Interviewer: The surface in question belongs to a Rap1a immunity protein domain-containing protein from a Gammaproteobacteria bacterium. An antibody Fv covers parts of its helices and the adjoining loops.

The target sequence: MRTALLLISLFFWSVGVDAQERPQVWDYGVKECRSFLAAFDGWESGVESGIAEYLRYRGWLSGLVTGLSLATDMDVLQGVEPDGALRRIRIYCDERPDDDYFTAVMNLMKQLNPPEN

The starting heavy and light chains: VH: QVQLVQSGAEVKKPGASVKVSCKASGYTFTNYNIHWVRQAPGQGLEWMGWINPKSGNTNYAQKFQGRVTMTRDTSISTAYMELSRLRSDDTAVYYCARGSLLVSPYFIVYLDYWGQGTLVTVSS VL: DIQMTQSPSSLSASVGDRVTITCRASQSSSSGLNWYQQKPGKAPKLLIYAASNLASGVPSRFSGSGSGTDFTLTISSLQPEDFATYYCQQNYNSKYTFGQGTKVEIK

In silico complex, binder last:
């Protein structure tokens, strides 16, 4: 039932069809919020393995933000420093520990760049 | 409350330079790029470039590369566009506009607030 | 560079008419398309951003649709204040390109 009818309907439905898929997410972006929270707690407590893990999350964020800023010509964090951004992400993750880190980061950028009012 | 207020109209001779100012208020100036767009009489909108007020980085349309300089003074929330070696076909209204970002589901920049425009007339 | 072609270049319409303006990009991009309204002697005003989102204060008779290379601005019932020139705009590779404009005039 993968018929030519489906292909024909795609040609007739060019307007209003959302073809956008979730982007391929790699590395620390796919880790759950609960793993980020554990790293954040270890960093706050001064535990060496937690500090190392926290820095991996921060590095992932910084890399993504750099790429997005180049693509958009905008400071997507709106002046928030990386450590400040991670503190805000922690608040999101406290309420949604099963979300992935990528989703938490995207939520932060959405909050910092609200739609035109 | 967001406002962009531009400097007044100018009359210039060919070969001269003009510097148009754009004073921002009602938002954090350094968080949004300022775009410059011009419109010749009876013509459409033509993008000239942008400046990032935080870093001072610029990106110019190729047509204006080498003739346009965009600067800013963050202490007074003001952006500037200077166009040199003016020609009669540079006669236009010059607008500044603020670039805003829509994050989801896309990463789309749009120009949400515009200055009132500055007429620059180049005549011999 | 991306080129933006609007159709029609101008149109005449009566109050109450349904008006449709199209914008075609020379290549598909992941960026949405923005629409601006400009009345004579005035600065452009943001009308629609990211293809379909109404800017603040824009009446609901305005709508936008489309994706890929083909986009449409629709005014469901034209009002006297809607006689203006409309521009589409898209950015690609850090360049910002406007369509040539569509002038909507009173019949």
């Amino acid at each position: 039932m993968r018929t030519a009818l489906l292909l024909i309907s795609l040609f007739f439905w060019s307007v209003g069809v959302d073809a956008q898929e979730r982007p391929q997410v790699w590395d620390y972006g796919v880790k759950e919020c609960r793993s980020f929270l554990a790293a954040f707690d270890g960093w706050e407590s001064g535990v060496e393995s937690g500090i190392a893990e926290y820095l991996r999350y921060r590095g992932w964020l910084s890399g993504l933000v750099t790429g997005l800023s180049l693509a958009t010509d905008m400071d997507v964090l709106q002046g928030v420093e990386p450590d400040g951004a991670l503190r805000r992400i922690r608040i999101y993750c406290d309420e949604r520990p099963d979300d992935d880190y990528f989703t938490a980061v995207m939520n932060l950028m959405k909050q910092l760049n609200p739609p035109e009012n | 409350q967001v406002q962009l207020v531009q400097s007044g109209a100018e009359v210039k001779k060919p070969g001269a330079s003009v510097k148009v100012s754009c004073k921002a208020s009602g938002y954090t100036f350094t968080n949004y790029n300022i775009h410059w767009v011009r419109q010749a009489p009876g013509q459409g909108l033509e993008w000239m470039g942008w400046i990032n007020p935080k870093s001072g980085n610029t990106n110019y349309a190729q047509k204006f590369q080498g003739r346009v300089t965009m600067t800013r003074d963050t202490s007074i929330s003001t952006a500037y566009m200077e166009l040199s070696r003016l020609r009669s076909d540079d006669t236009a209204v010059y607008y500044c506009a603020r670039g805003s970002l829509l994050v989801s589901p896309y990463f789309i920049v749009y120009l949400d607030y515009w200055g009132q425009g500055t007429l620059v007339t180049v005549s011999s | 560079d991306i080129q933006m072609t609007q159709s029609p270049s101008s149109l005449s319409a009566s109050v109450g008419d349904r008006v449709t303006i199209t914008c075609r990009a020379s290549q598909s991009s992941s960026s949405g398309l923005n629409w601006y309204q400009q009345k004579p002697g005035k600065a452009p005003k943001l009308l629609i951003y990211a293809a379909s989102n109404l800017a603040s204060g824009v009446p609901s008779r305005f709508s936008g649709s489309g994706s890929g290379t083909d986009f449409t601005l629709t005014i469901s019932s034209l009002q006297p204040e809607d006689f203006a020139t409309y521009y589409c705009q898209q950015n690609y590779n850090s360049k910002y390109t406007f369509g040539q404009g569509t002038k909507v005039e009173i019949k």

How do they meet?

Designer: Every structure and binding effect here is a computational prediction, not a measurement. Numbering is sequential along each chain. Heavy CDR-H3 lies against the target's helical L68, T72, M106, M109 and K110 and its loop residues M74, V76, N113 and E116. Both chains hydrogen-bond to target D73.

Interviewer: Is predicted binding better after heavy N31H + L101I, or not?

Designer: Not. It's worse. N31, in CDR-H1, hydrogen-bonds to the backbone of target Q78, while L101, in CDR-H3, nestles among target T72, M74, V76 and N113. The variant can't be placed reliably, and either the new ring or isoleucine's earlier branch could be responsible.

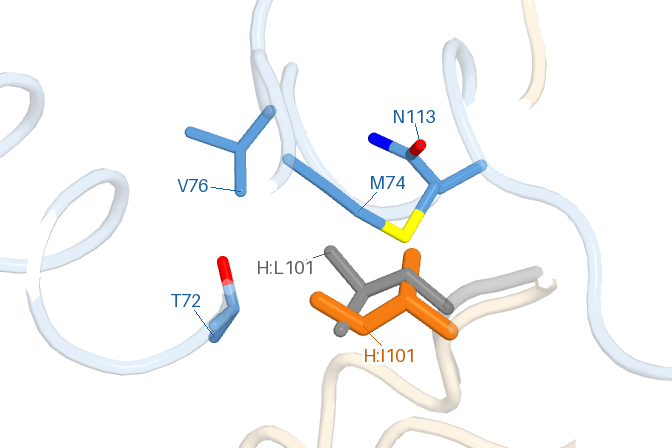
Heavy L101I beside target T72, M74, V76 and N113, with the old side chain gray, the new one orange and target residues blue. These views use one predicted model apiece and draw its polar contacts as dashes; the text follows the consensus of the predictions, so the two can differ.

Interviewer: Does heavy V103Q gain or lose affinity in the model?

Designer: It loses predicted affinity. In the parent, this CDR-H3 valine rests against target M109, K110 and N113. No dependable pose emerges with glutamine, which may be too long and polar for the spot.

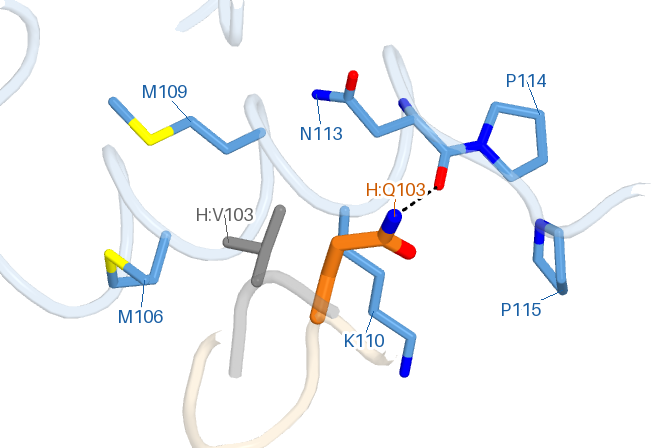
Heavy V103Q near target M109, K110 and N113.

Interviewer: Could heavy V109A give the target a stronger partner than the parent?

Designer: No, a weaker one, by prediction. V109, also in CDR-H3, leans on target T72. The variant's placement is uncertain, but removing two methyl groups plausibly leaves that contact underfilled.

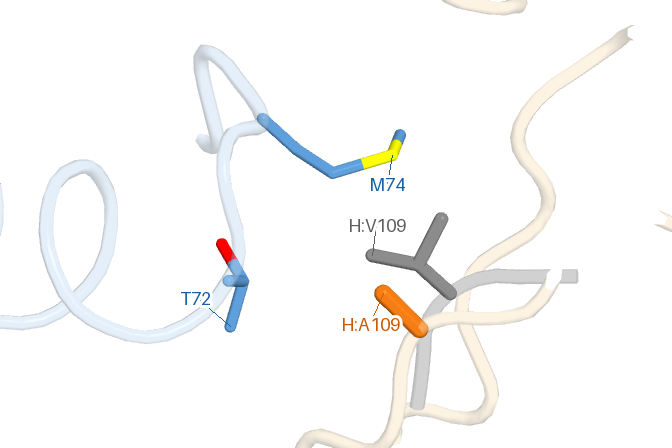
Heavy V109A near target T72 and M74.

Interviewer: Does heavy N33D + light Y96T leave affinity intact?

Designer: No, computed affinity drops, with no clear binding pose. Heavy N33 in CDR-H1 hydrogen-bonds to target D73's backbone, and light Y96 in CDR-L3 also bonds to D73. Aspartate brings like charge close and threonine shortens the reach, so either might hurt.

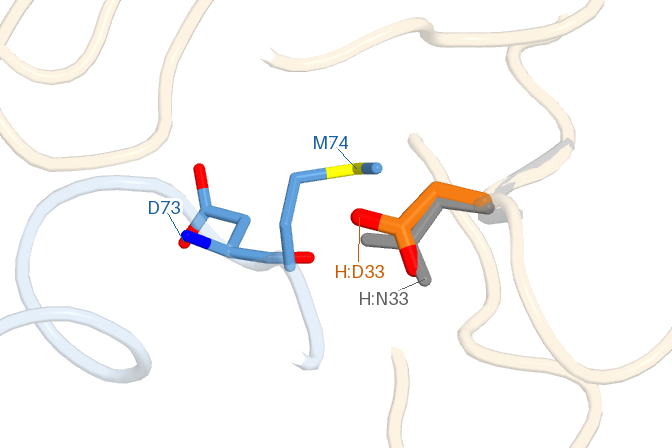
Heavy N33D, laid onto the parent's pose, near target D73 and M74.

Interviewer: Should I expect heavy N33R to leave binding intact, or change it?

Designer: Expect a change for the worse. A positive charge near target D73 sounds attractive, but the model can't settle on a pose. Asparagine's backbone hydrogen bond may depend on a short, neutral side chain.

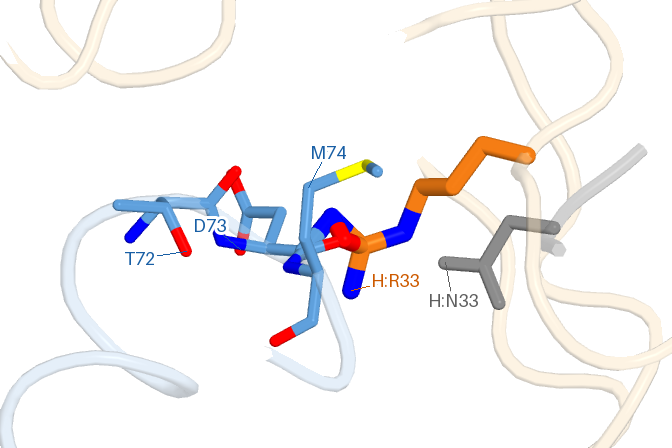
Heavy N33R near target T72, D73 and M74.

Interviewer: Is binding better after heavy F107Y + light Y49W?

Designer: It's predicted to be worse. Heavy F107 in CDR-H3 sits on target L68, T72 and M106, and light Y49 in the framework grazes target P115 and E116. A hydroxyl on that mostly greasy patch or a bulkier framework ring could interfere, though the new arrangement is unresolved.

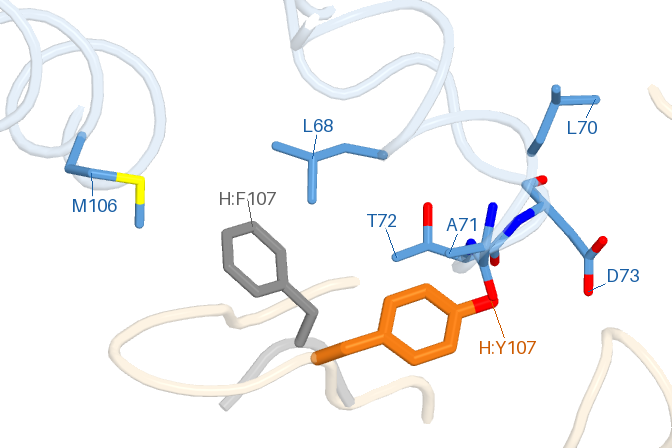
Heavy F107Y, laid onto the parent's pose, near target L68, T72 and M106.

Interviewer: Tell me whether heavy Y106G gains or loses affinity.

Designer: It gains predicted affinity and becomes the parent. The CDR-H3 tyrosine only brushes target Q20, and glycine makes no lasting contact. Contacts don't explain the gain; perhaps glycine lets the loop bend more comfortably.

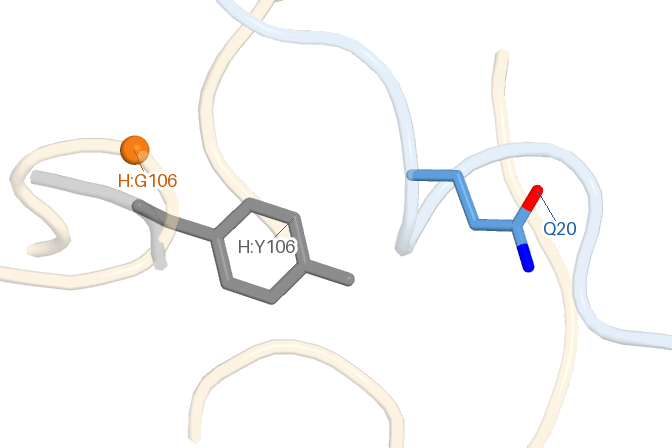
Heavy Y106G near target Q20.

Interviewer: Would heavy N31L + heavy L102Q + light S94H make a stronger partner?

Designer: No, a far weaker one in the model, with no trustworthy pose. Heavy N31 hydrogen-bonds to target Q78, heavy L102 in CDR-H3 touches target P115, and light S94 in CDR-L3 hydrogen-bonds to target D73. All three change in size or polarity, so this trial can't assign blame.

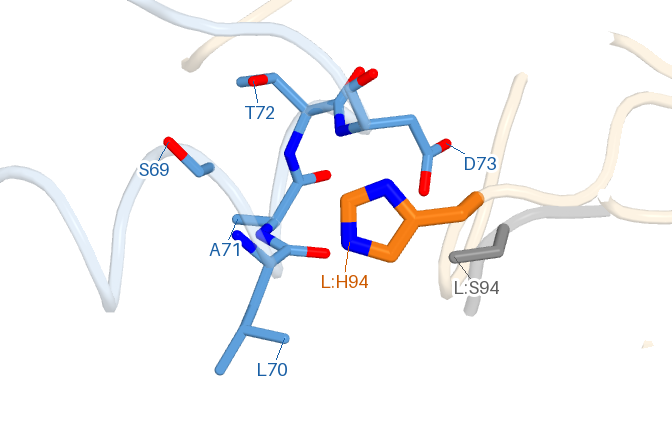
Light S94H, laid onto the parent's pose, near target T72 and D73.

Interviewer: Does affinity stay intact with heavy R98Y + heavy F107M + light S56H?

Designer: No, predicted affinity falls steeply. Heavy R98 in CDR-H3 hydrogen-bonds to target N117's backbone, light S56 in CDR-L2 bonds through its own backbone to target E116, and heavy F107 covers the helical patch. With the variant's position undetermined, I can't tell which disturbance matters.

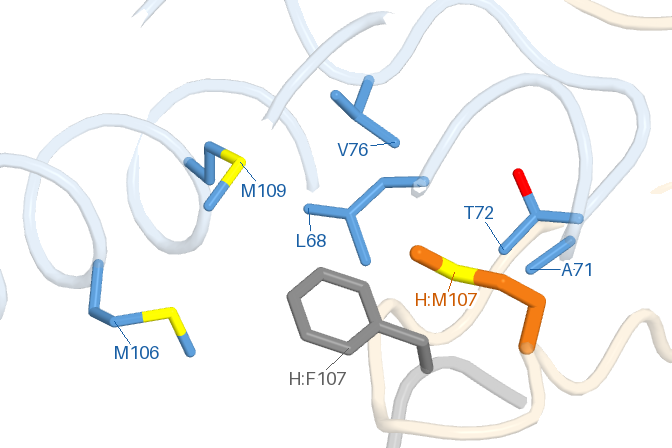
Heavy F107M, laid onto the parent's pose, near target L68, T72, M106 and M109.

Interviewer: Should I expect heavy R98S + V103I to change binding?

Designer: Yes, expect it to be much worse. Serine probably can't reach target N117 as arginine does, and isoleucine's extra carbon might crowd target M109, K110 and N113. Both are guesses, since no convincing complex forms in the model.

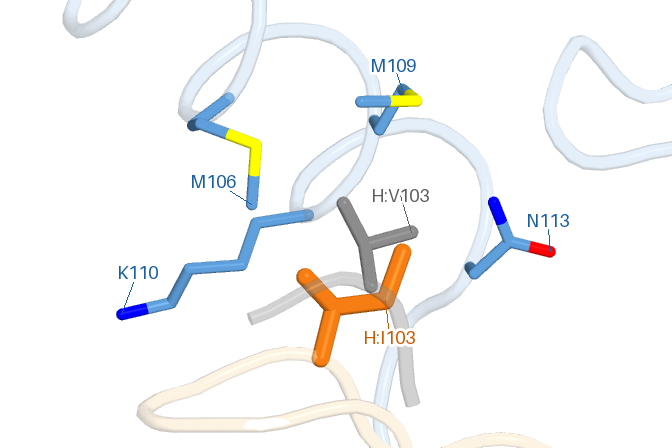
Heavy V103I near target M109, K110 and N113.

Interviewer: Is binding better after heavy G99M + L102Q + Y113F, or not?

Designer: Better, the prediction says, and all three CDR-H3 edits carry forward. G99 hardly reaches target M74, whereas methionine lies against both D73 and M74. Heavy Q102 keeps the contact with target P115, and neither ring at heavy 113 steadily touches the target. Heavy Y110 and light Y49 lose contacts with target E116. Methionine's added packing is a plausible cause, but it isn't isolated.

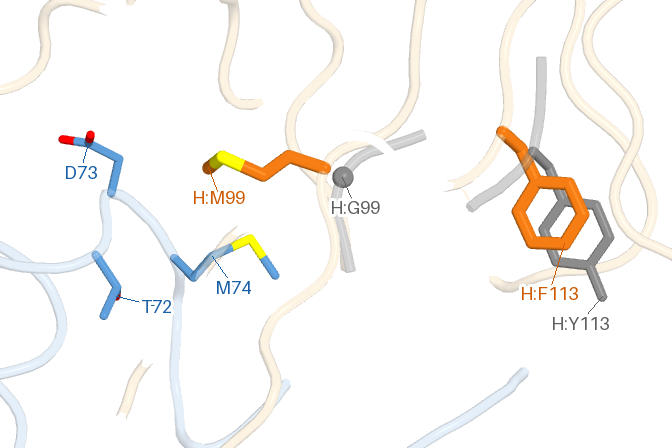
Heavy G99M and Y113F, with target T72, D73 and M74.

Interviewer: Does heavy N31L + D112S gain or lose affinity?

Designer: It gains a great deal, as computed, and becomes the parent. Leucine stays against target Q78 without asparagine's hydrogen bond. D112, in CDR-H3, has no steady contact in the outgoing parent, while serine skims target E116. Heavy S100 and Y110 gain hydrogen bonds to target E116 and N117, and heavy Y32 meets target M74. Heavy K54 loses its salt bridge to target D75, and heavy M99 its contact with D73.

Removing a negative charge near E116 may help, though the edits share the credit. With N31L and L102Q both now accepted, light S94H becomes the main suspect in their earlier combination.

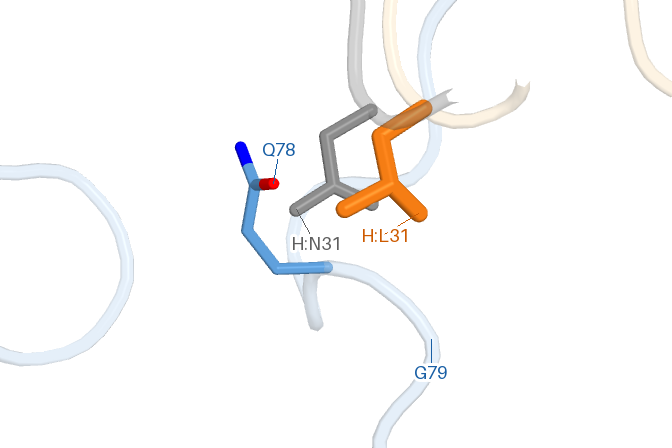
Heavy N31L near target Q78 and G79.

Interviewer: Does heavy L101D give the target a stronger partner?

Designer: No, a far weaker one is predicted. Leucine fills the space among target T72, M74, V76 and N113. Aspartate holds no steady contact, and the antibody adopts a different pose. Burying a charge in that largely nonpolar site is probably too costly.

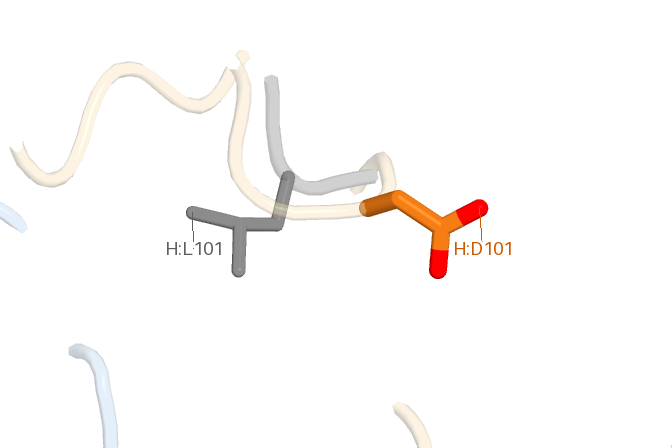
Heavy L101D, with the parent laid onto the new pose and no target residue close enough to draw.

Interviewer: Does heavy Y110F leave affinity intact?

Designer: Yes, computed affinity is about the same, and the parent stays. This CDR-H3 ring still rests on target N117, although its hydrogen bond goes, as does light A55's contact with N117. The hydroxyl seems to add little.

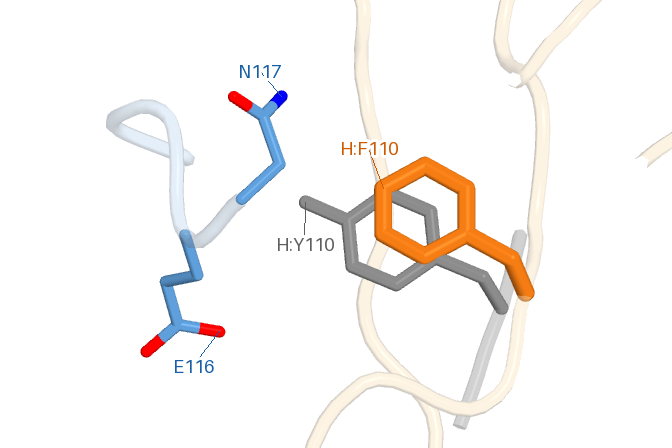
Heavy Y110F near target E116 and N117.

Interviewer: What change, if any, should I expect from heavy M99L + heavy V103K + light S56D?

Designer: Expect far worse binding, with no secure placement. Heavy M99 touches target M74, and light S56's backbone now bonds to target N117. Lysine at heavy 103 would put a positive charge beside target K110, while the aspartate would sit near the acidic target E116. Either could repel, and leucine's branching could also matter.

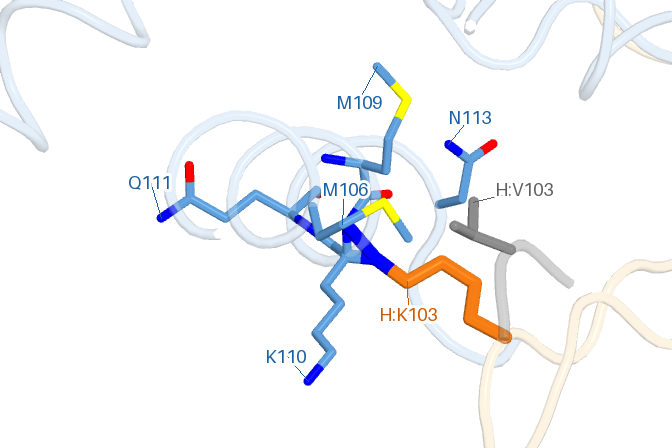
Heavy V103K near target M109, K110 and N113.

Interviewer: Is binding better after heavy R98L + F113K?

Designer: No, it's far worse in the prediction. R98 now forms a salt bridge with target E116, and F113 lies against that same glutamate. Leucine loses steady contact, and lysine only grazes target E116 and N117. Heavy Y110 and light A55 let go of N117, though heavy M99 regains target D73. The relocated positive charge apparently can't replace the arginine and ring together.

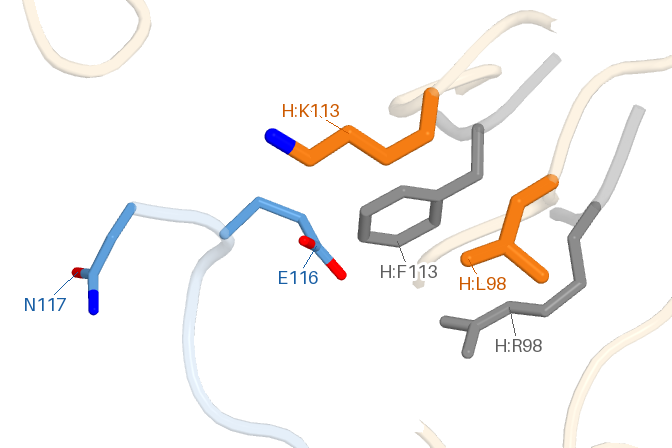
Heavy F113K and R98L near target E116 and N117.

Interviewer: Does heavy F107M alone gain or lose affinity?

Designer: Neither; predicted affinity is essentially unchanged, so the parent stays. Phenylalanine touches target L68, M106 and M109, while methionine keeps only L68. Contacts don't explain the tolerance, though both are hydrophobic. The earlier loss with this edit may owe more to heavy R98Y or light S56H, albeit on a different parent.

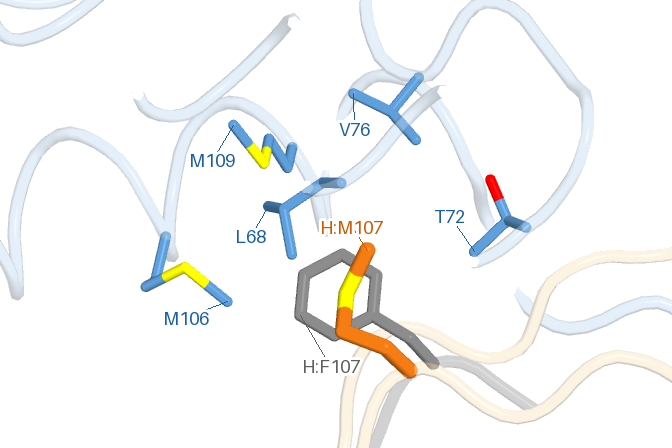
Heavy F107M near target L68, M106 and M109.

Interviewer: Which design comes out best overall?

Designer: The one with heavy N31L + G99M + L102Q + Y106G + D112S + Y113F and an unchanged light chain. It's predicted to bind far better than the start, with moderate confidence in the interface.

Its sequences: VH: QVQLVQSGAEVKKPGASVKVSCKASGYTFTLYNIHWVRQAPGQGLEWMGWINPKSGNTNYAQKFQGRVTMTRDTSISTAYMELSRLRSDDTAVYYCARMSLQVSPGFIVYLSFWGQGTLVTVSS VL: DIQMTQSPSSLSASVGDRVTITCRASQSSSSGLNWYQQKPGKAPKLLIYAASNLASGVPSRFSGSGSGTDFTLTISSLQPEDFATYYCQQNYNSKYTFGQGTKVEIK

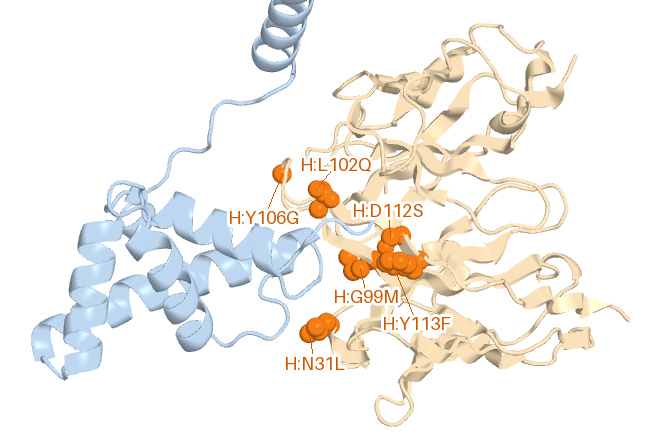
The final complex, with the target pale blue, the binder pale orange and side chains that differ from the start as orange spheres.

Interviewer: What does this target want from a binder?

Designer: The predictions favor a nonpolar CDR-H3 core: leucine at heavy 101 against target T72, M74, V76 and N113, valine at heavy 103 against M109, K110 and N113, and valine at heavy 109 against T72. Heavy 107 takes phenylalanine or methionine near target L68, while neighbouring heavy 106 does better as glycine than tyrosine.

Around that core, they favor neutral hydrogen-bond partners for target D73, namely heavy N33 and light S94. Target E116 pairs with heavy R98 and S100, and N117 accepts either tyrosine or phenylalanine at heavy 110. Support for heavy L31, M99 and S112, and for keeping heavy R98 and light S94, comes from combined edits and is less certain.

The predictions argue against charge at heavy 33 or 101, longer side chains at heavy 103, shrinking heavy 109 and, more tentatively, acidic residues near target E116.